# Fitting a minibinder to a Lactobacillus HNH endonuclease

The surface this binder covers, on a NUMOD4 motif-containing HNH endonuclease from Lactobacillus, runs from an exposed helix across several loops to a group of strands. It mixes hydrophobic patches with lysines and arginines. All structures here are computed, and each outcome describes a predicted shift in binding that has not been measured.

Target sequence: MNENKCPYCYEVAEEHWKPIIGFEGLYEISDLGRVKSLSRYVKSKANSKMKIPERILKTGKNKCGYASVVLMKNNKRHNKLVHRLVAEAFINNPENYAVVNHIDGNKQNNNVSNLEWCSASYNIKHAYLTGLNKKIKAVIQLDLTGKIIRKYNSVRETEQYGYQSSGVSEACNGLKTNHIYRGFIWRFDNAI

Starting binder, a helical protein of 88 residues: SREEKMEKLIDKYAKALDSAKTPDDLLDFLDDLSDDDDFDDDDDDDFDDLVKDLLGIALEVIVFKFDEDTADEFFNKNKKKIAKIINN

Structure prediction before any mutation:
């Protein structure tokens, strides 16, 4: 029941929940990066008790790209970083590191398996190197009928053909309708 | 080279963040980041990403060494400076 199973080896992996420190009885954090508001009773206007049901909180995204939630305690708002809540609950920190790294470089992937405690130096170097690896992705240019026009070894290579890397990258990521930029369809070549 | 420039910037600011002990140390970090000419003359997306990562790490350092309320207060007090750093 408490086993973390590989999703490729098993049909369902169990999700584990722990109380958020300082919010015991109010909120819990999971090893998949979900935050749960626990059920509770509150006083209504008519001096009766109303049950507030348990629910999974919707996460926000701060200016730095981190997933965040707002927790309420004593009528006060508390902004929390989801990846830190996961690491504080599920990952030992004997070295007393200050920072939690996203191993795959995706700040929205807060699965415990993607998190590690580290120094600021390690985190920023890792993020930079991970960003360089993401920019070295093969790209396919297609016409609007789906015919391949050209393959590129990277988004940056498309600049040699007169395209802007930002436009190509936005199209490949699906930030535009139908992945279209300058009259062509743009896709990452996942076969590489 | 550009790679050497990026590595020097990373080493400079990462060291500042690793050694920070007080909110004033992080205010000095913001002042240095705001005044750094290496960021002003460049429209490169790599520098924009580096700046956002550095600010995110600064946020985590304050949360770890103090608390989330202190981090919120710090970022709110310095909101205009942070916005200028992010937006050039």

The binder's helix 1 lies against the target helix bearing Ser121, Ile124 and Tyr128. Its helix 3 reaches across to target Arg84 and Val99, and its helix 4 meets target Asn79 and Lys80. Every substitution is in the binder, and each mutant is built from and compared with the current lead, the best design so far.

## Along helix 3

Asp46→Glu lengthens a side chain that forms a salt bridge with target Lys135. Predicted affinity is essentially unchanged, and the starting design remains the current lead. Glu46 still touches the lysine but loses the bridge, suggesting that this ion pair contributes little.

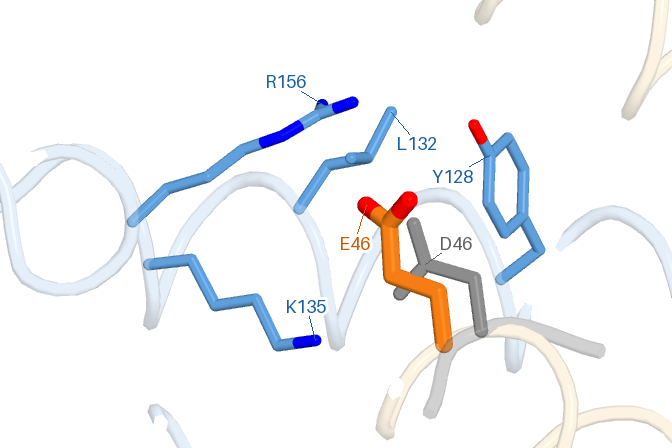
Asp46→Glu near target Lys135 and Arg156, with the old side chain gray, the new one orange and target residues blue. These views use one predicted model apiece and draw its polar contacts as dashes; the text counts only contacts that most of the models share.

In Lys52→His/Gly56→Asn/Glu60→Asp, the first two original residues only graze target Cys64, while Glu60 pairs with target Arg84 and hydrogen-bonds to target Tyr66, His83 and the Val100 backbone. The mutant comes out behind in the prediction. Asn56 rests against target Cys64 and Tyr66, but Asp60 loses the bonds to target Tyr66 and Val100. Its shorter reach may be responsible.

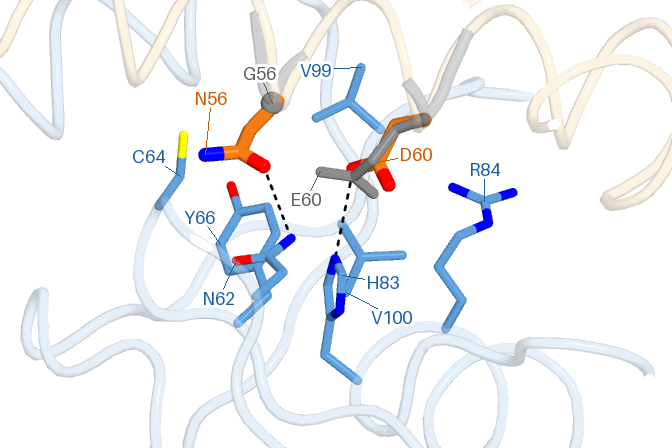
Glu60→Asp and Gly56→Asn with target Cys64, Tyr66, His83 and Arg84.

Val61→Ala trims a residue that brushes target Val99. Predicted affinity falls. Ala61 has no lasting target contact, and the binder's distant Asp18 loses its bonds to the target backbone, so valine may help seat the binder.

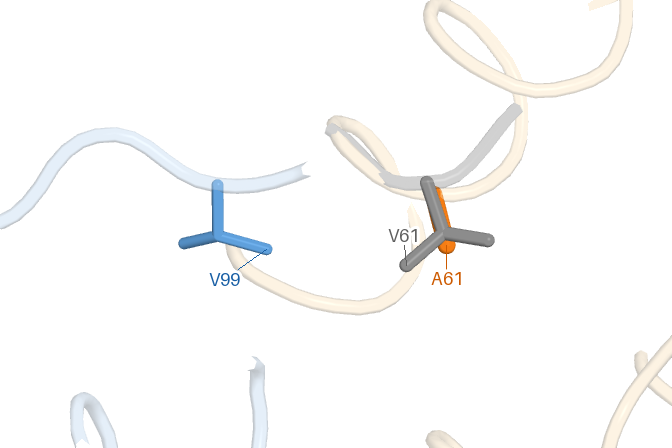
Val61→Ala beside target Val99.

## Across helices 1, 3 and 4

Ile10→Val/Lys15→Phe/Glu60→Arg/Val61→Gly alters Ile10, which lies against target Ile124, Lys125 and Tyr128, along with the Glu60 network and light contacts from Lys15 and Val61 to target Ser121 and Val99. Predicted affinity is far lower, and no reliable binding arrangement emerges. Repulsion between Arg60 and target Arg84 is one plausible cause.

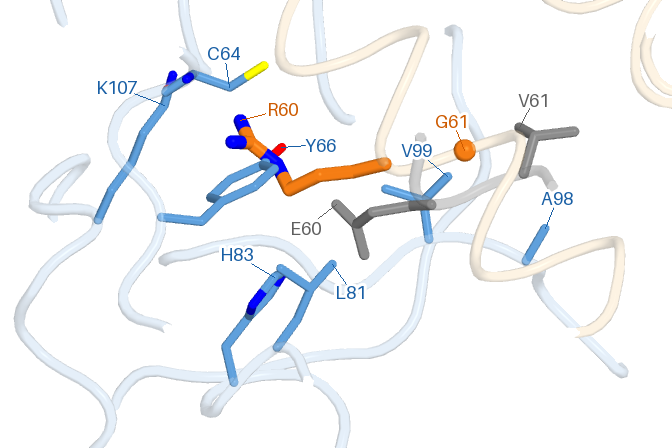
Glu60→Arg and Val61→Gly, laid onto the earlier design's pose, near target Tyr66, His83 and Val99.

Ala14→Ser/Phe64→Val/Asp72→Met replaces residues that meet, respectively, the target's Ser121, its Asn96–Ala98 loop and its Asn79. It underperforms heavily in silico. Val64 reaches only Ala98 of that loop, and Met72 touches target Asn79 without the hydrogen bond. Either loss could matter.

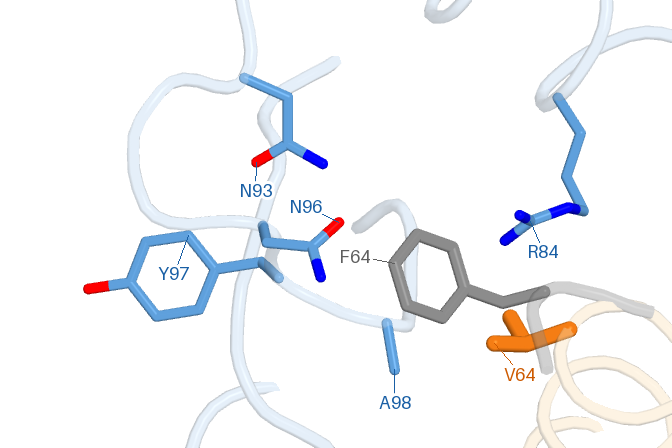
Phe64→Val beside target Asn96, Tyr97 and Ala98.

Asp18→Tyr/Gly56→Leu/Ile57→Leu changes an aspartate bonded to the backbone of target Ala120 and Ser121, a glycine near target Cys64 and Tyr66, and an isoleucine against target Ala120, Asn123 and Ile124. A much weaker binder is expected. It cannot be placed with confidence, so crowding by larger side chains is only a guess.

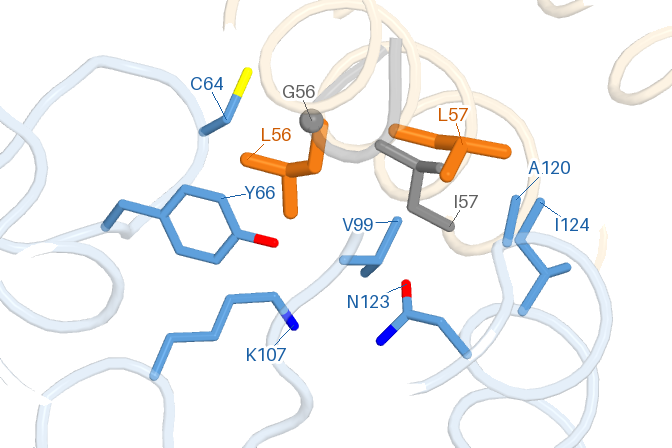
Ile57→Leu and Gly56→Leu with target Cys64, Tyr66, Asn123 and Ile124.

Ala14→Gln/Asp18→Arg/Asp72→Asn revisits the contacts with target Ser121, Ala120 and Asn79. Predicted affinity drops sharply. Gln14 hydrogen-bonds to target Ser121 and Asn72 to the target Asn79 backbone, but Arg18 finds no steady partner. A carboxylate suits the free backbone NH groups at the start of a helix, and arginine probably cannot fill that role.

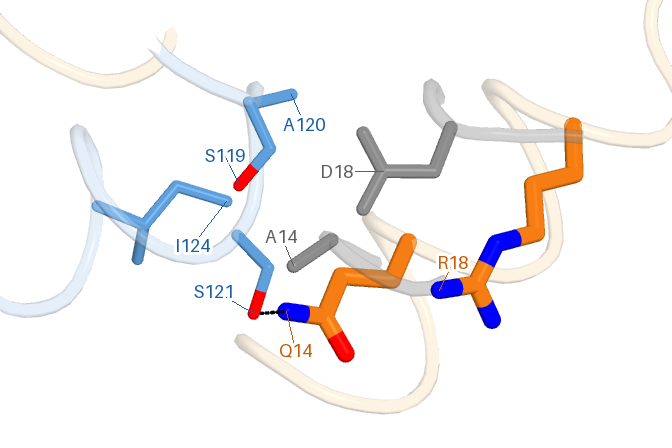
Ala14→Gln and Asp18→Arg near target Ala120 and Ser121.

## From target Cys64 to the Ile124 helix

Leu55→Ile reshapes a side chain that scarcely reaches target Cys64. Predicted affinity rises, and this mutant becomes the current lead. Ile55 settles against the cysteine, which likely helps. Helix 1 contacts also rearrange, with binder Arg2 gaining a backbone hydrogen bond to target Tyr128 and binder Asp18 releasing target Ala120.

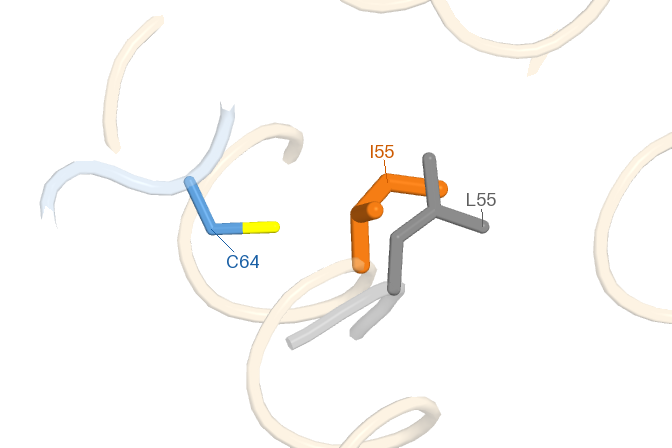
Leu55→Ile beside target Cys64.

In Glu7→Asp/Asp53→Leu/Asp72→Ala, Glu7 has no steady partner, Asp53 pairs with target Lys107, and Asp72 bonds to target Asn79. The prediction puts this mutant far behind. Leu53 lies against target Ile124 and Ala127, but that probably fails to offset the two lost polar interactions.

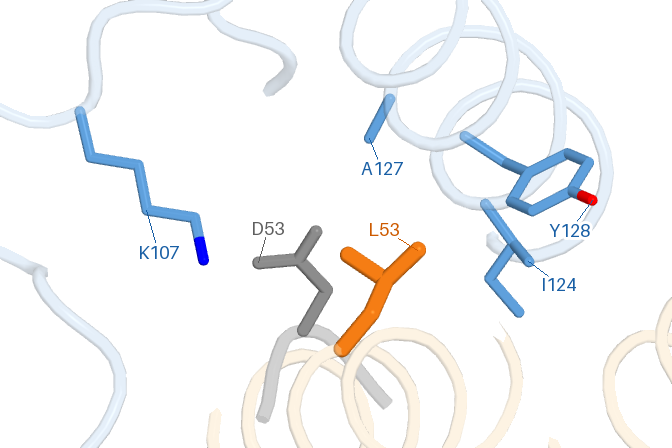
Asp53→Leu with target Lys107, Ile124 and Ala127.

Lys5→Ala/Ile10→Leu/Phe75→Pro changes Ile10, now against target Ser121, Ile124 and Lys125, and two residues that skim target Tyr128 and Cys64. Predicted affinity falls steeply. The binder shifts, Leu10 meets target Ile124 and Tyr128, and Ala5 and Pro75 make no lasting contact. Proline may disrupt helix 4.

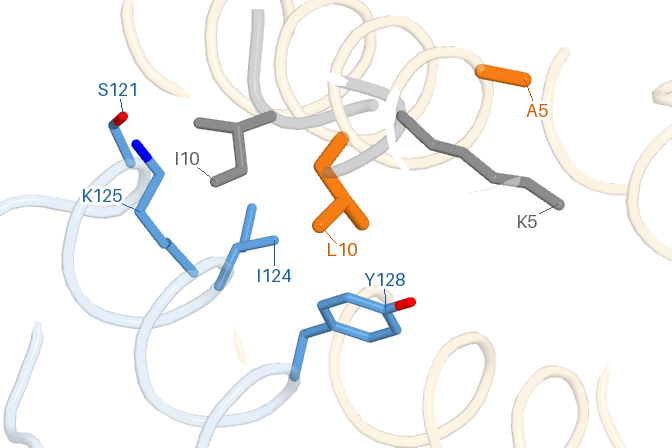
Ile10→Leu and Lys5→Ala near target Ile124, Lys125 and Tyr128.

Ile10→Leu alone alters the same contact with the target helix. It comes out level in the prediction and is not kept. Leu10 again meets target Ile124 and Tyr128, so the preceding drop probably involves Ala5 or Pro75.

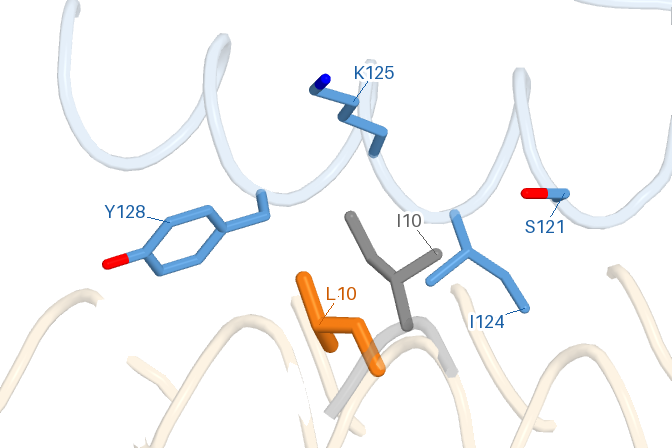
Ile10→Leu with target Ser121, Ile124, Lys125 and Tyr128.

Glu7→Pro/Leu50→Met/Leu54→Val/Ile55→Thr replaces the unengaged Glu7 and three hydrophobic residues: Leu50 on target Ala127 and Tyr128, Leu54 on target Ile124, and Ile55 on target Cys64. Predicted affinity is much lower. Val54 and Thr55 keep their partners, but Met50 disengages. That loss, or a proline within helix 1, could be the cause.

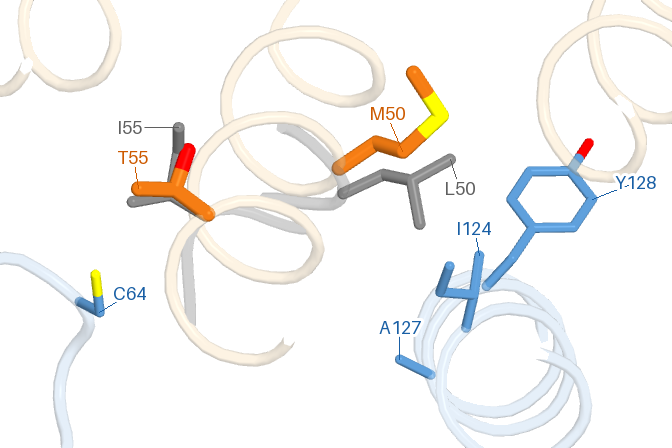
Leu50→Met and Ile55→Thr near target Cys64, Ala127 and Tyr128.

Asp53→Glu extends the side chain that pairs with target Lys107 and touches target Ala127. This mutant underperforms in silico. Glu53 keeps both interactions, so its contacts do not explain the result.

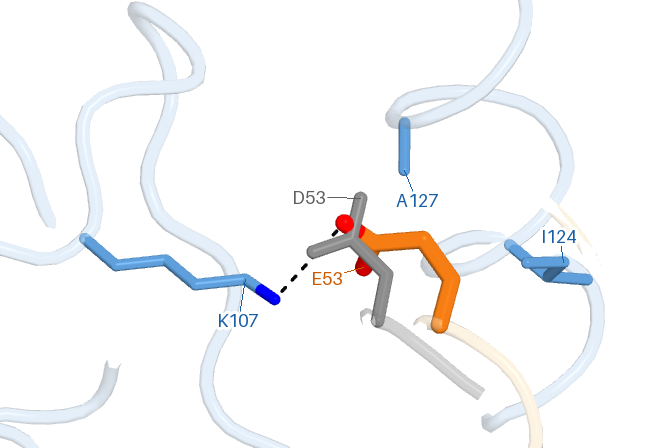
Asp53→Glu with target Lys107 and Ala127.

## The target helix and the Asn79 strand

Glu7→Met/Ile57→Thr/Asp69→Leu changes the free Glu7, the isoleucine against target Ala120, Asn123 and Ile124, and an aspartate paired with target Lys76. It comes out ahead in the prediction and becomes the current lead. In a shifted pose, Met7 lies against target Lys125 and Tyr128, while Thr57 hydrogen-bonds to target Asn123 and also touches target Val99. Leu69 has no steady partner. The new contacts may outweigh the lost salt bridge, though no single substitution can be credited.

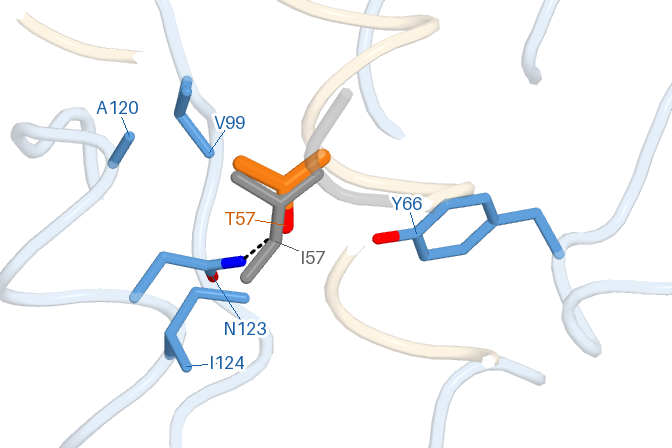
Ile57→Thr among target Val99, Ala120, Asn123 and Ile124.

In Ala14→Glu/Lys52→Arg/Glu68→Ile, Ala14 sits against target Ser121 and Ile124, Lys52 grazes target Lys63, Cys64 and Lys107, and Glu68 bonds to target His78 and Lys80. The mutant is expected to be a far weaker binder, and its placement is unreliable. Glutamate may be too large for position 14.

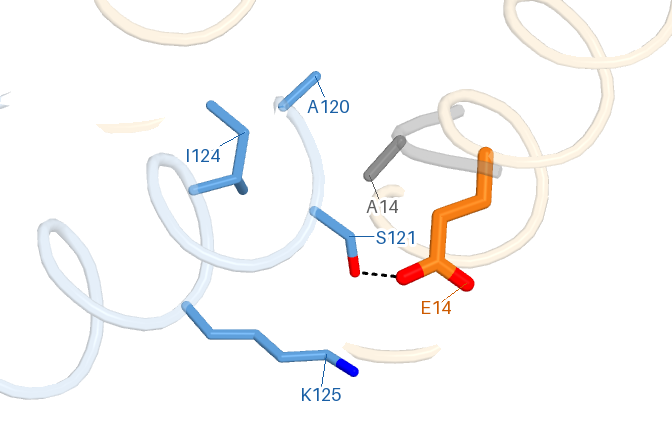
Ala14→Glu near target Ser121 and Ile124.

Ile10→Lys/Glu60→Arg/Asp72→Ala alters the packing around target Ile124, the network around target Arg84 and the bond to target Asn79. Predicted affinity plunges, with no dependable pose to inspect. Both mutants containing Arg60 behave this way, consistent with charge repulsion, although neither isolates it.

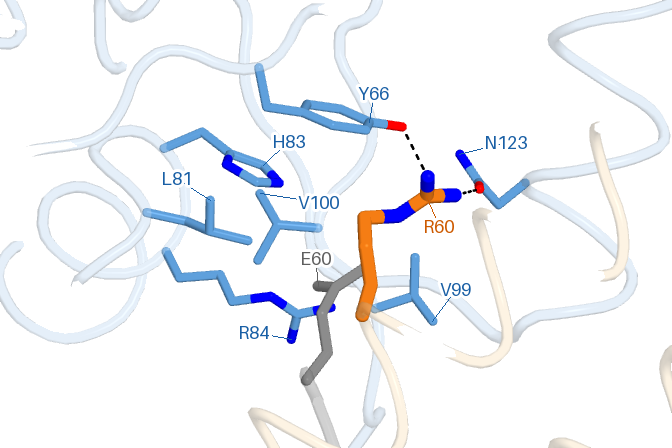
Glu60→Arg with target Tyr66, His83 and Arg84.

Ala14→Gly/Ile55→Leu/Glu68→Ser/Leu69→Asp shrinks the residues facing target Ser121 and Lys80, and restores the starting residues at position 55, on target Cys64, and at the unengaged position 69. It outperforms the current lead in silico and replaces it. The backbones of binder Gly14 and Lys15 hydrogen-bond to target Ser121, Asp69 bonds to target His78, and Ser68 touches target Lys80. Leu55 again only brushes target Cys64. Glycine may let helix 1 approach more closely, but the four effects cannot be separated.

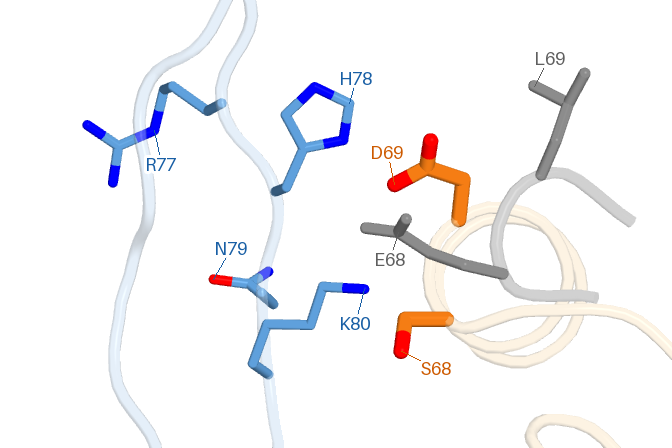
Glu68→Ser and Leu69→Asp beside target His78, Asn79 and Lys80.

## The whole interface

The best design overall carries Glu7→Met/Ala14→Gly/Ile57→Thr/Glu68→Ser relative to the start. Its predicted affinity is far higher than the starting design's, and its interface is modelled with confidence.

Final sequence: SREEKMMKLIDKYGKALDSAKTPDDLLDFLDDLSDDDDFDDDDDDDFDDLVKDLLGTALEVIVFKFDSDTADEFFNKNKKKIAKIINN

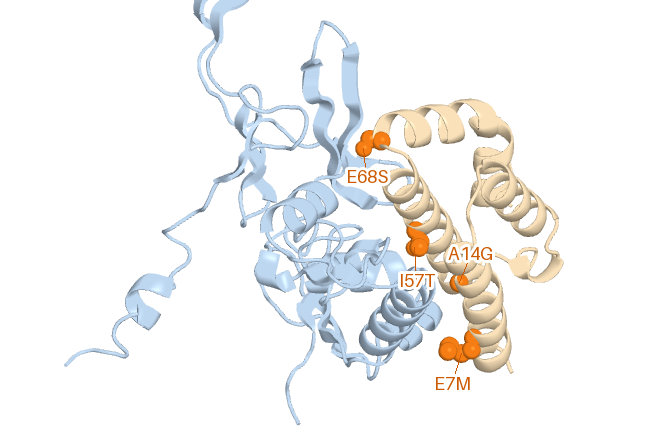
The final complex, with the target pale blue, the binder pale orange and side chains that differ from the start as orange spheres.

On helix 3, the predictions favor Glu60 reaching into the polar site around target Arg84, Asp53 over glutamate opposite target Lys107, and Val61 over alanine. The best design also has aromatic Phe64 across the target's Asn96–Ala98 loop and Thr57, which both packs and hydrogen-bonds. Ile55 is favored as a single substitution, although the best design does without it.

On helix 1, they favor hydrophobic side chains at positions 7 and 10 facing target Lys125 and Tyr128, a very small residue at 14, and Asp18 at the start of the target helix. On helix 4, they favor polar partners for the target strand, such as Asp69 and Asp72. Most of these preferences are inferred from combined substitutions.

With the same caution, the predictions argue against arginine at positions 18 and 60, bulk at 14, proline within the helices, and nonpolar replacements for Asp53 and Asp72.